Fitting an antibody to Repressor protein C2

A histidine on a helix of Repressor protein C2 offers a binder both a flat ring to lean on and nitrogens for hydrogen bonding. Around it, charged and nonpolar side chains form the site that an antibody Fv covers here.

Target sequence: MKAKEFANKFGVSVEEMCRITELSRQGLNDIVSGKSPKPSKAKRIALHNLRDYAAICRAQDIKKANEDYENRMKMAEIFYVN

Starting antibody: VH: QVQLQQSRAELARPGASVKMSCKASGYTSTGSDIQWVKQRPGQALEWIGYISKELEADKNNQKFKDKATLTADKSSSTAYMQLSSLTSDDSAVYYCARYEELNTYWGQGTTLTVSS VL: DIVLTQSPAILSVTPGDSVSLSCRASQSIDFSFHWYQQRSHESPRLLITYQGSRQSGIPSRFSGNGSGTDFTLNINSVETEDFGMYFCQQNFLGKSTFGGGTKLEIK

Computed backbone of the complex, before any changes:
């Protein structure tokens, strides 16, 4: 698996993935392709950051879904007046 | 509810080191970072760094790279910050904090006074 | 690094006034953004997260809005207990940045 493919499956651009993981494109590519199998502080930081990013995304998605729901509920109230 | 209990005030001499603690209690989500923050009197909050013992990850603000060392003890739910080569600029209140998804929890602060 | 610039540094008001505190970021933020109140000799108190989600127990006179680089904390009808320091914060991937603060003081 290449870095670009990994990033796309994660839902971000490869540039964004490098920013999130704090890795160079080459460093990310080595890890996702299995060419860097040993534990490292860089991998642990990348794992921390990816987990945190996923949690941020989930929180934003929940907020948007709740806003969309409330908006639809308000729109539907026009039918209550009658 | 999370509570963060910090160690008591410290008085130190220039050039010394001090190690302060932050003990988490109450039910918390596991894997949360412990954050460390500095505030000099009348000044803004400054981020020092974080430590995640579960993930064995930590990072310091570049400003504090050679000043602060963050460690943690999983068995006691205690995080530590050691400040080295103390100067008067290190006199401040130091907070620990835990940023969770929907809330943040803060310790009461540890005051460090560095004087000759 | 993202720099957060708060303005004004000092905001003098009479109780009952409505005010807006500004926080501007050096780069666009679409991640965790928080507003804190800090009274003298106390730890920061979280008011608002996620660009407008008010915390439980925070009076409804506090609200937040904004996106991108411009964020605002609104306080409708300031009460005497509202005087103190207000800080903005962004958190991204465990790293934090704080604004310089706005002191809300009685005129």
């Amino acid at each position: 698996m290449k870095a670009k493919e990994f990033a796309n499956k994660f839902g971000v651009s490869v540039e964004e993935m490098c920013r999130i993981t704090e890795l160079s494109r080459q460093g990310l590519n080595d890890i996702v392709s299995g060419k860097s199998p040993k534990p490292s502080k860089a991998k642990r930081i990348a794992l921390h950051n990816l987990r945190d990013y996923a949690a941020i995304c989930r929180a934003q998605d929940i907020k948007k879904a709740n806003e969309d729901y409330e908006n639809r509920m308000k729109m539907a109230e026009i039918f209550y007046v009658n | 509810q999370v509570q963060l209990q910090q160690s008591r005030a410290e008085l130190a001499r220039p050039g010394a080191s001090v190690k302060m603690s932050c003990k988490a209690s109450g039910y918390t989500s596991t894997g949360s970072d412990i954050q460390w923050v500095k505030q000099r009197p009348g000044q803004a909050l400054e981020w020092i760094g974080y430590i995640s013992k579960e993930l064995e990850a930590d990072k310091n603000n570049q400003k504090f790279k050679d000043k602060a060392t963050l460690t943690a003890d999983k068995s006691s739910s205690t995080a530590y910050m050691q400040l080295s080569s103390l100067t008067s600029d290190d006199s401040a209140v130091y907070y620990c904090a835990r940023y969770e998804e929907l809330n943040t929890y803060w310790g009461q602060g540890t005051t460090l006074t560095v004087s000759s | 690094d993202i720099v957060l610039t708060q303005s004004p540094a000092i905001l003098s008001v009479t109780p009952g006034d409505s005010v807006s505190l500004s926080c501007r970021a050096s780069q666009s933020i679409d991640f965790s953004f928080h507003w804190y109140q800090q009274r003298s000799h106390e730890s920061p108190r979280l008011l608002i997260t996620y660009q407008g989600s008010r915390q439980s127990g925070i009076p409804s006179r506090f609200s937040g809005n904004g996106s991108g680089t411009d964020f605002t904390l609104n306080i409708n009808s300031v009460e005497t207990e509202d005087f103190g320091m207000y800080f903005c914060q962004q958190n991204f991937l465990g790293k934090s940045t704080f604004g310089g603060g706005t002191k809300l003081e009685i005129k």

Residues are numbered sequentially along each chain, not by an antibody convention. All structures and outcomes are computed, and none has been measured. Each step makes its changes on the running best, initially the starting antibody.

Problem: Heavy-chain E101 forms a salt bridge with target R58 and touches A59. Light-chain D30 has a backbone hydrogen bond to target Q60, and light-chain F92 lies against target R19, Y53 and I56. Does heavy-chain E101H with light-chain D30L+F92Y improve complementarity?

Solution: Yes, predicted binding improves, and these changes are kept. The histidine hydrogen-bonds to target D52 and touches A55 and I56, the leucine retains the backbone bond, and the tyrosine covers target Y53 and I56. Heavy-chain L102 also reaches target A59. The histidine's fit may help, but no change is tested alone.

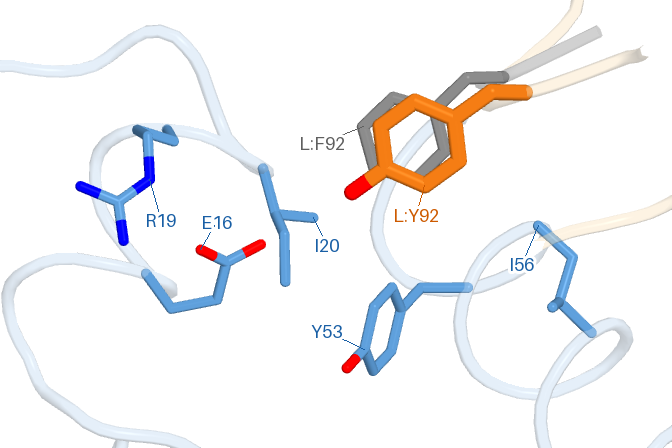
Light-chain F92Y, old side chain gray and new orange, with target E16, R19, I20, Y53 and I56 in blue. The close-ups each come from a single predicted structure, whose polar contacts are dashed; some don't hold up in repeat predictions, and the text doesn't count them.

Problem: Heavy-chain Y50 rests against and hydrogen-bonds to target H48, while light-chain G52 grazes target K63. Would heavy-chain Y50R with light-chain G52N bind less well than the running best?

Solution: Yes, less well in the prediction, so both are dropped. The arginine pairs with target D52 and the asparagine bonds to target K63, but the antibody shifts. Heavy-chain D33 leaves target H48 and sits near target D52, where like charges probably repel.

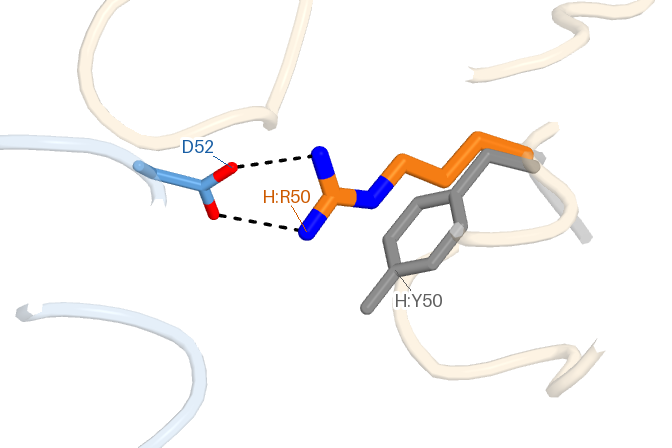
Heavy-chain Y50R near target D52, with the old binder laid onto the new pose.

Problem: Light-chain F31, in CDR-L1, touches target I56. Does the F31L variant bind less well than the running best?

Solution: Yes, its computed binding is weaker, and phenylalanine stays. Leucine reaches target I56 and Q60, but heavy-chain H101 loses target D52 and A55, and heavy-chain K59 loses target I45. The larger ring may help seat the other loops.

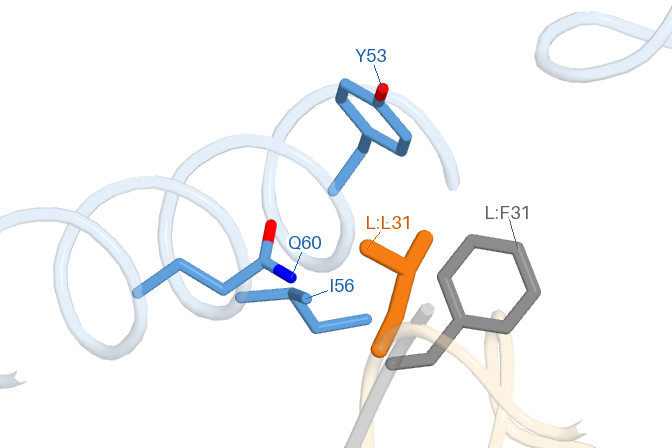
Light-chain F31L beside target Y53, I56 and Q60.

Problem: Heavy-chain L55 nestles against target L47, H48 and R51, and heavy-chain L102 against target A59. Light-chain L93 touches target I20, N49 and Y53, with a backbone bond to D52. What is the outcome of heavy-chain L55S+L102M with light-chain L93F?

Solution: Predicted binding is severely impaired, and the changes are discarded. No reliable bound arrangement emerges. Serine may give up too much nonpolar surface, or phenylalanine may crowd its niche.

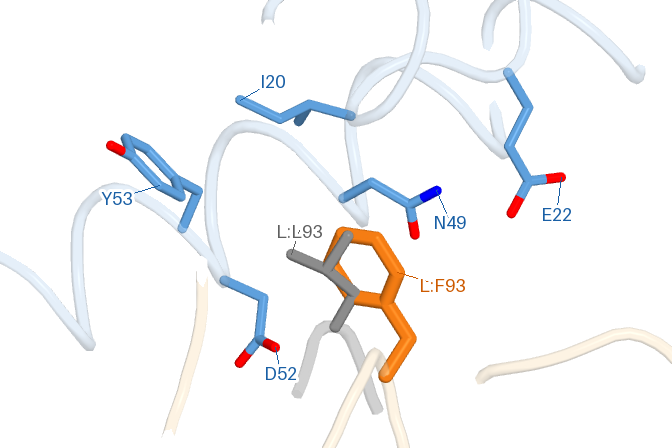
Light-chain L93F among target I20, E22, N49, D52 and Y53.

Problem: Light-chain S32 skims target I56, light-chain Y92 covers target Y53 and I56, and light-chain G94 brushes target H48 and D52. Does S32T+Y92A+G94D damage binding?

Solution: It does; modelled binding suffers greatly, and the running best stands. The antibody cannot be placed with confidence. Plausible causes are the missing aromatic ring and a new negative charge near target D52.

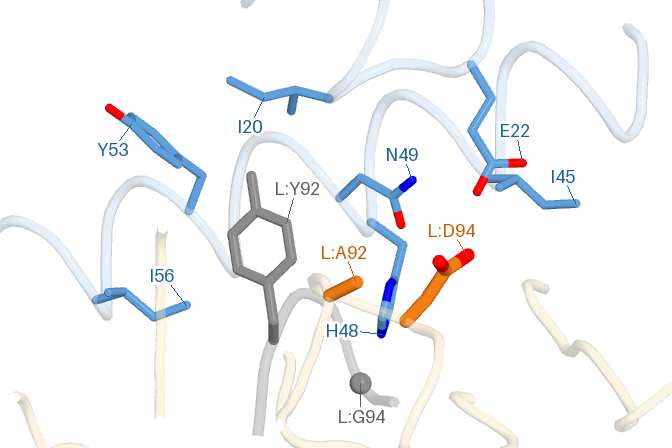
Light-chain Y92A+G94D with target residues including H48, N49, Y53 and I56.

Problem: In CDR-H2, heavy-chain Y50 touches and hydrogen-bonds to target H48, which heavy-chain S52 only just reaches. Does Y50F+S52Y improve complementarity?

Solution: No, predicted binding worsens sharply, and neither is kept. The complex has no dependable geometry. Phenylalanine lacks the bonding hydroxyl, and an added tyrosine may crowd the histidine.

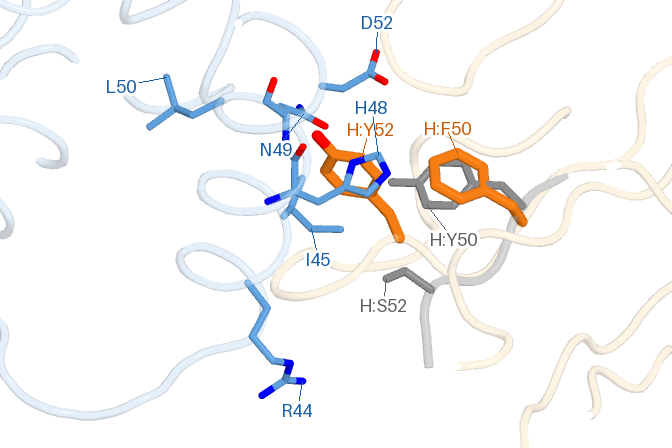
Heavy-chain Y50F+S52Y laid onto the earlier pose, near target R44, I45, H48 and D52.

Problem: Light-chain L30 makes a backbone hydrogen bond to target Q60. Would the L30H variant bind less well than the running best?

Solution: No, it is expected to bind about as well, and leucine remains. The bond survives, although heavy-chain K59 and L102 slip from target I45 and A59. Aspartate, leucine and histidine all support this backbone bond, suggesting that the side chain matters little to it.

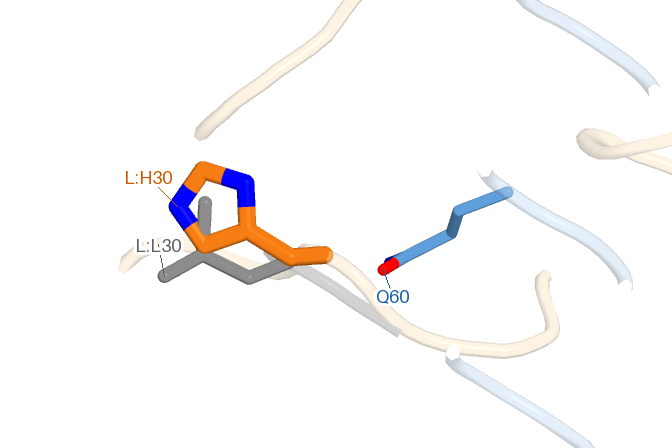
Light-chain L30H beside target Q60.

Problem: Heavy-chain L55 contacts target L47, H48 and R51. Heavy-chain K59 forms a salt bridge with target E22 and touches I45, while light-chain F31 meets target I56. Does heavy-chain L55D+K59V with light-chain F31S bind less well than the running best?

Solution: Yes, far less well by prediction, so the set is dropped. No convincing complex forms. Losing nonpolar contact on both chains along with a charge pair is probably too costly.

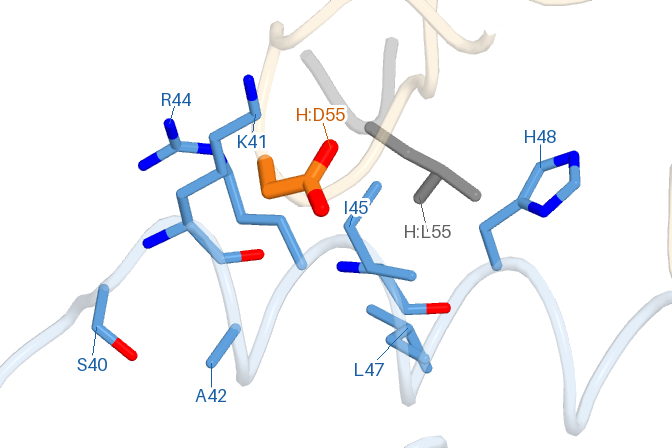
Heavy-chain L55D laid onto the earlier pose, near target R44, I45, L47 and H48.

Problem: Heavy-chain S52 makes only glancing contact with target H48. What is the binding outcome of S52D?

Solution: Computed binding improves, and aspartate is carried forward. It still only grazes target H48. Heavy-chain L55 gains a backbone bond to target R44, and heavy-chain L102 reaches target I62. Heavy-chain E56 stops leaning on target R44, and light-chain Y50 loses its backbone bond to target K63. The local contact does not explain the gain; the loops may settle differently.

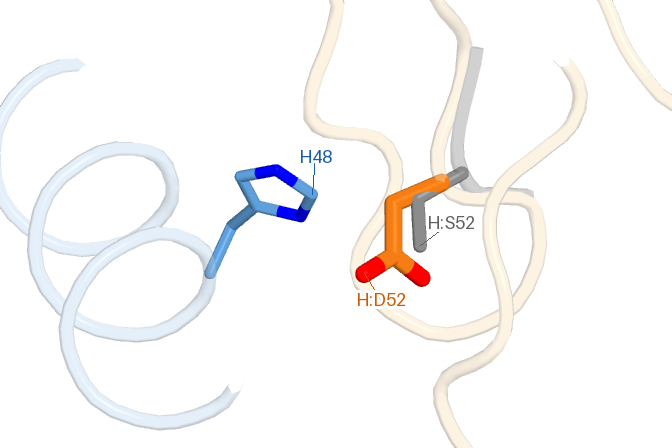
Heavy-chain S52D beside target H48.

Problem: Heavy-chain D33 touches target H48, heavy-chain E56 has a backbone bond to target R44, and light-chain G52 skims target K63. Does heavy-chain D33Y+E56D with light-chain G52N damage binding?

Solution: It doesn't; predicted binding improves, giving a new running best. The tyrosine lies across target H48 and D52, hydrogen-bonding to the latter. The shorter acid adds packing and a salt bridge with target R44, and the asparagine bonds to target E67. Replacing an acid with a hydrogen-bond donor near target D52 seems favorable, though any of these changes may contribute.

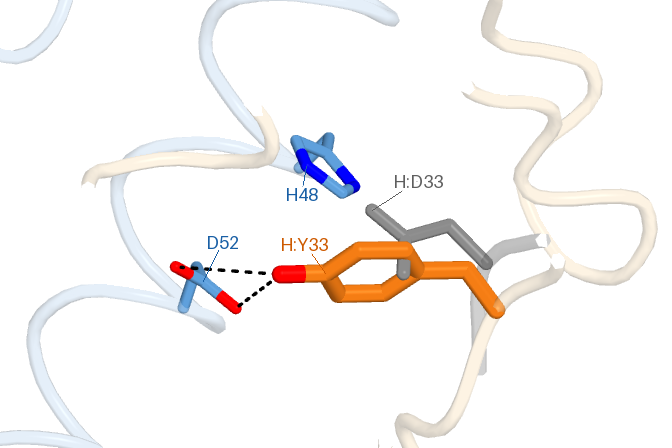
Heavy-chain D33Y beside target H48 and D52.

Problem: Heavy-chain Y33 covers target H48 and bonds to D52, light-chain N52 bonds to target E67, and light-chain N91 has no lasting target contact. Does heavy-chain Y33V with light-chain N52F+N91I improve complementarity?

Solution: No, modelled binding worsens greatly, and the set is rejected. Valine retains only target H48, phenylalanine merely brushes target K63, and isoleucine finds no steady partner. Heavy-chain D56 loses its salt bridge to target R44. These polar losses probably outweigh new backbone bonds elsewhere.

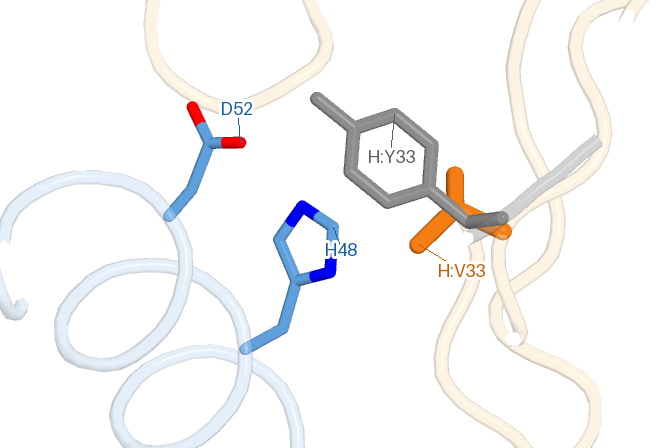
Heavy-chain Y33V beside target H48 and D52.

Problem: Light-chain F33 and S96 make no persistent target contact, and light-chain S53 grazes target K63. Would F33L+S53M+S96Y bind less well than the running best?

Solution: Yes, it is predicted to bind far less well, and is set aside. Methionine reaches target A59, I62 and K63, and tyrosine bonds to target D52. However, heavy-chain H101 loses its bond to that aspartate, and heavy-chain D56 loses its salt bridge. The new contacts may displace more valuable ones.

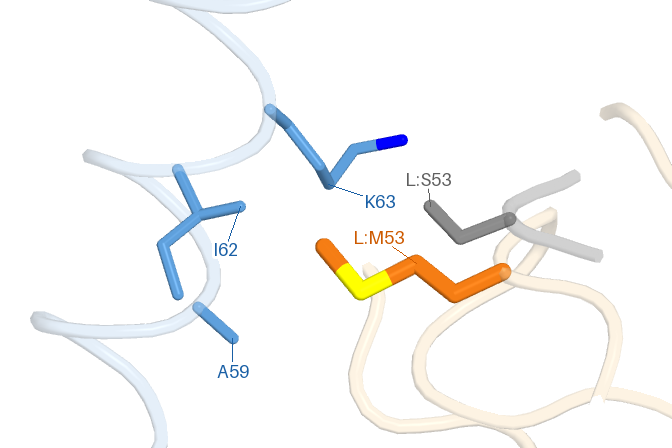
Light-chain S53M beside target A59, I62 and K63.

Problem: Light-chain S32 brushes target I56, while light-chain N91 has no regular target partner. Does the S32G+N91I variant bind less well than the running best?

Solution: No, it binds better in the prediction, and both changes are kept. Neither new residue steadily touches the target, but heavy-chain L102 regains target I62. The contacts explain little; an indirect effect on loop shape is possible.

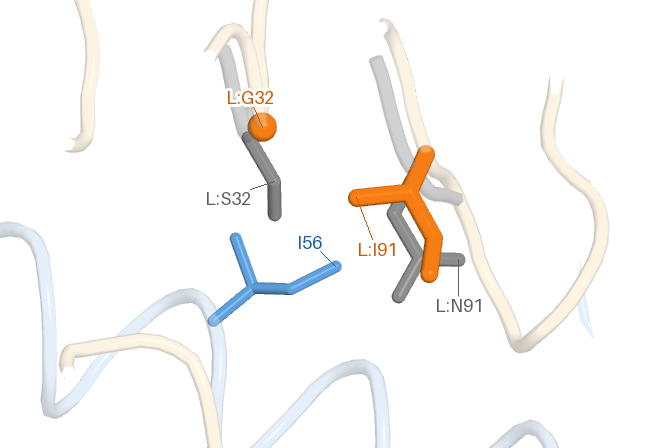
Light-chain S32G+N91I with target I56.

Problem: Heavy-chain L102 rests on target A59 and I62, and light-chain N52 now hydrogen-bonds to target K63. What is the outcome of heavy-chain L102Y with light-chain N52W?

Solution: Computed binding is impaired, so the running best stays. Tyrosine touches target A59 and bonds to its backbone but loses I62, while tryptophan lies against target K63 and N66. Neighboring binder residues lose packing with target Y53, I56 and Q60, suggesting that the bulky rings prop the surfaces apart.

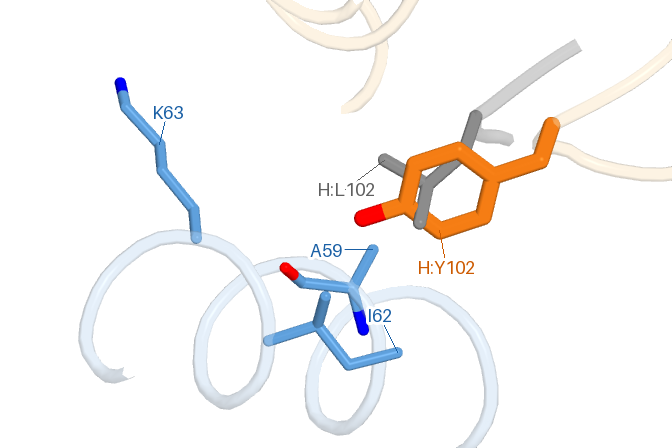
Heavy-chain L102Y beside target A59, I62 and K63.

Problem: Heavy-chain L102 touches target A59 and I62, light-chain F31 covers target Y53 and I56, and light-chain N52 bonds to target K63. Does heavy-chain L102E with light-chain F31L+N52F damage binding?

Solution: It does; predicted binding suffers badly, and none is kept. Glutamate pairs with target R58, leucine meets target I56 and Q60, and the new phenylalanine finds no lasting partner. Light-chain L30 and Y50 lose contacts with target Q60. The salt bridge apparently cannot repay the lost packing and hydrogen bonds.

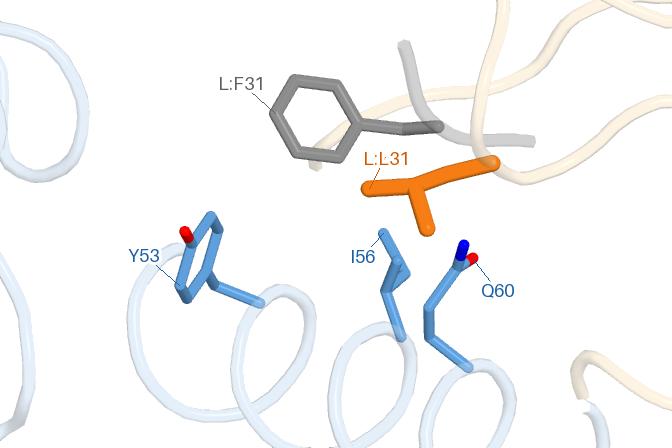
Light-chain F31L with target Y53, I56 and Q60.

The overall best carries heavy-chain D33Y+S52D+E56D+E101H and light-chain D30L+S32G+G52N+N91I+F92Y. It has a confidently modelled interface and is predicted to bind far better than the start.

Final sequence: VH: QVQLQQSRAELARPGASVKMSCKASGYTSTGSYIQWVKQRPGQALEWIGYIDKELDADKNNQKFKDKATLTADKSSSTAYMQLSSLTSDDSAVYYCARYEHLNTYWGQGTTLTVSS VL: DIVLTQSPAILSVTPGDSVSLSCRASQSILFGFHWYQQRSHESPRLLITYQNSRQSGIPSRFSGNGSGTDFTLNINSVETEDFGMYFCQQIYLGKSTFGGGTKLEIK

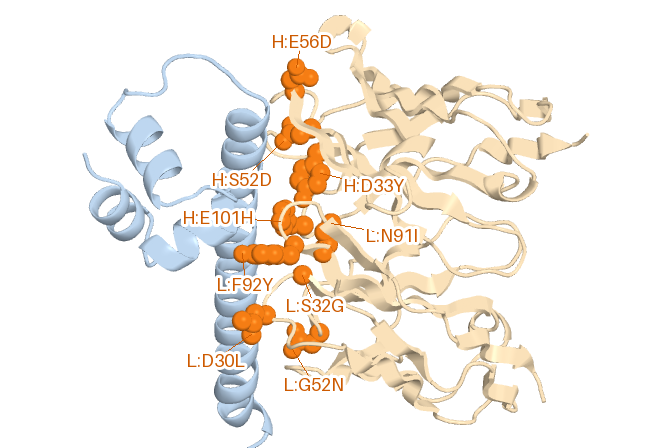
The whole final complex, target pale blue and binder pale orange, with side chains that differ from the start as orange spheres.

The predictions favor surrounding target H48 and D52 with side chains able both to pack and to hydrogen-bond: heavy-chain Y33, Y50, D52 and H101. Beside them, opposite charges meet, with heavy-chain E54, D56, D58 and K59 facing target R51, R44, K41 and E22, respectively.

They also favor aromatic light-chain F31 and Y92 over target Y53 and I56. Leucines suit heavy-chain 55 by target L47, heavy-chain 102 by target A59 and I62, and light-chain 93 by target I20. A small polar residue at light-chain 52 suits target K63.

The predictions argue against shrinking light-chain F31. Less directly, because those changes come in groups, they disfavor replacing heavy-chain Y50, making the packing leucines polar, or putting large rings at position 52 of either chain. They also discourage adding a contact at the expense of those already made with target R44, H48 and D52.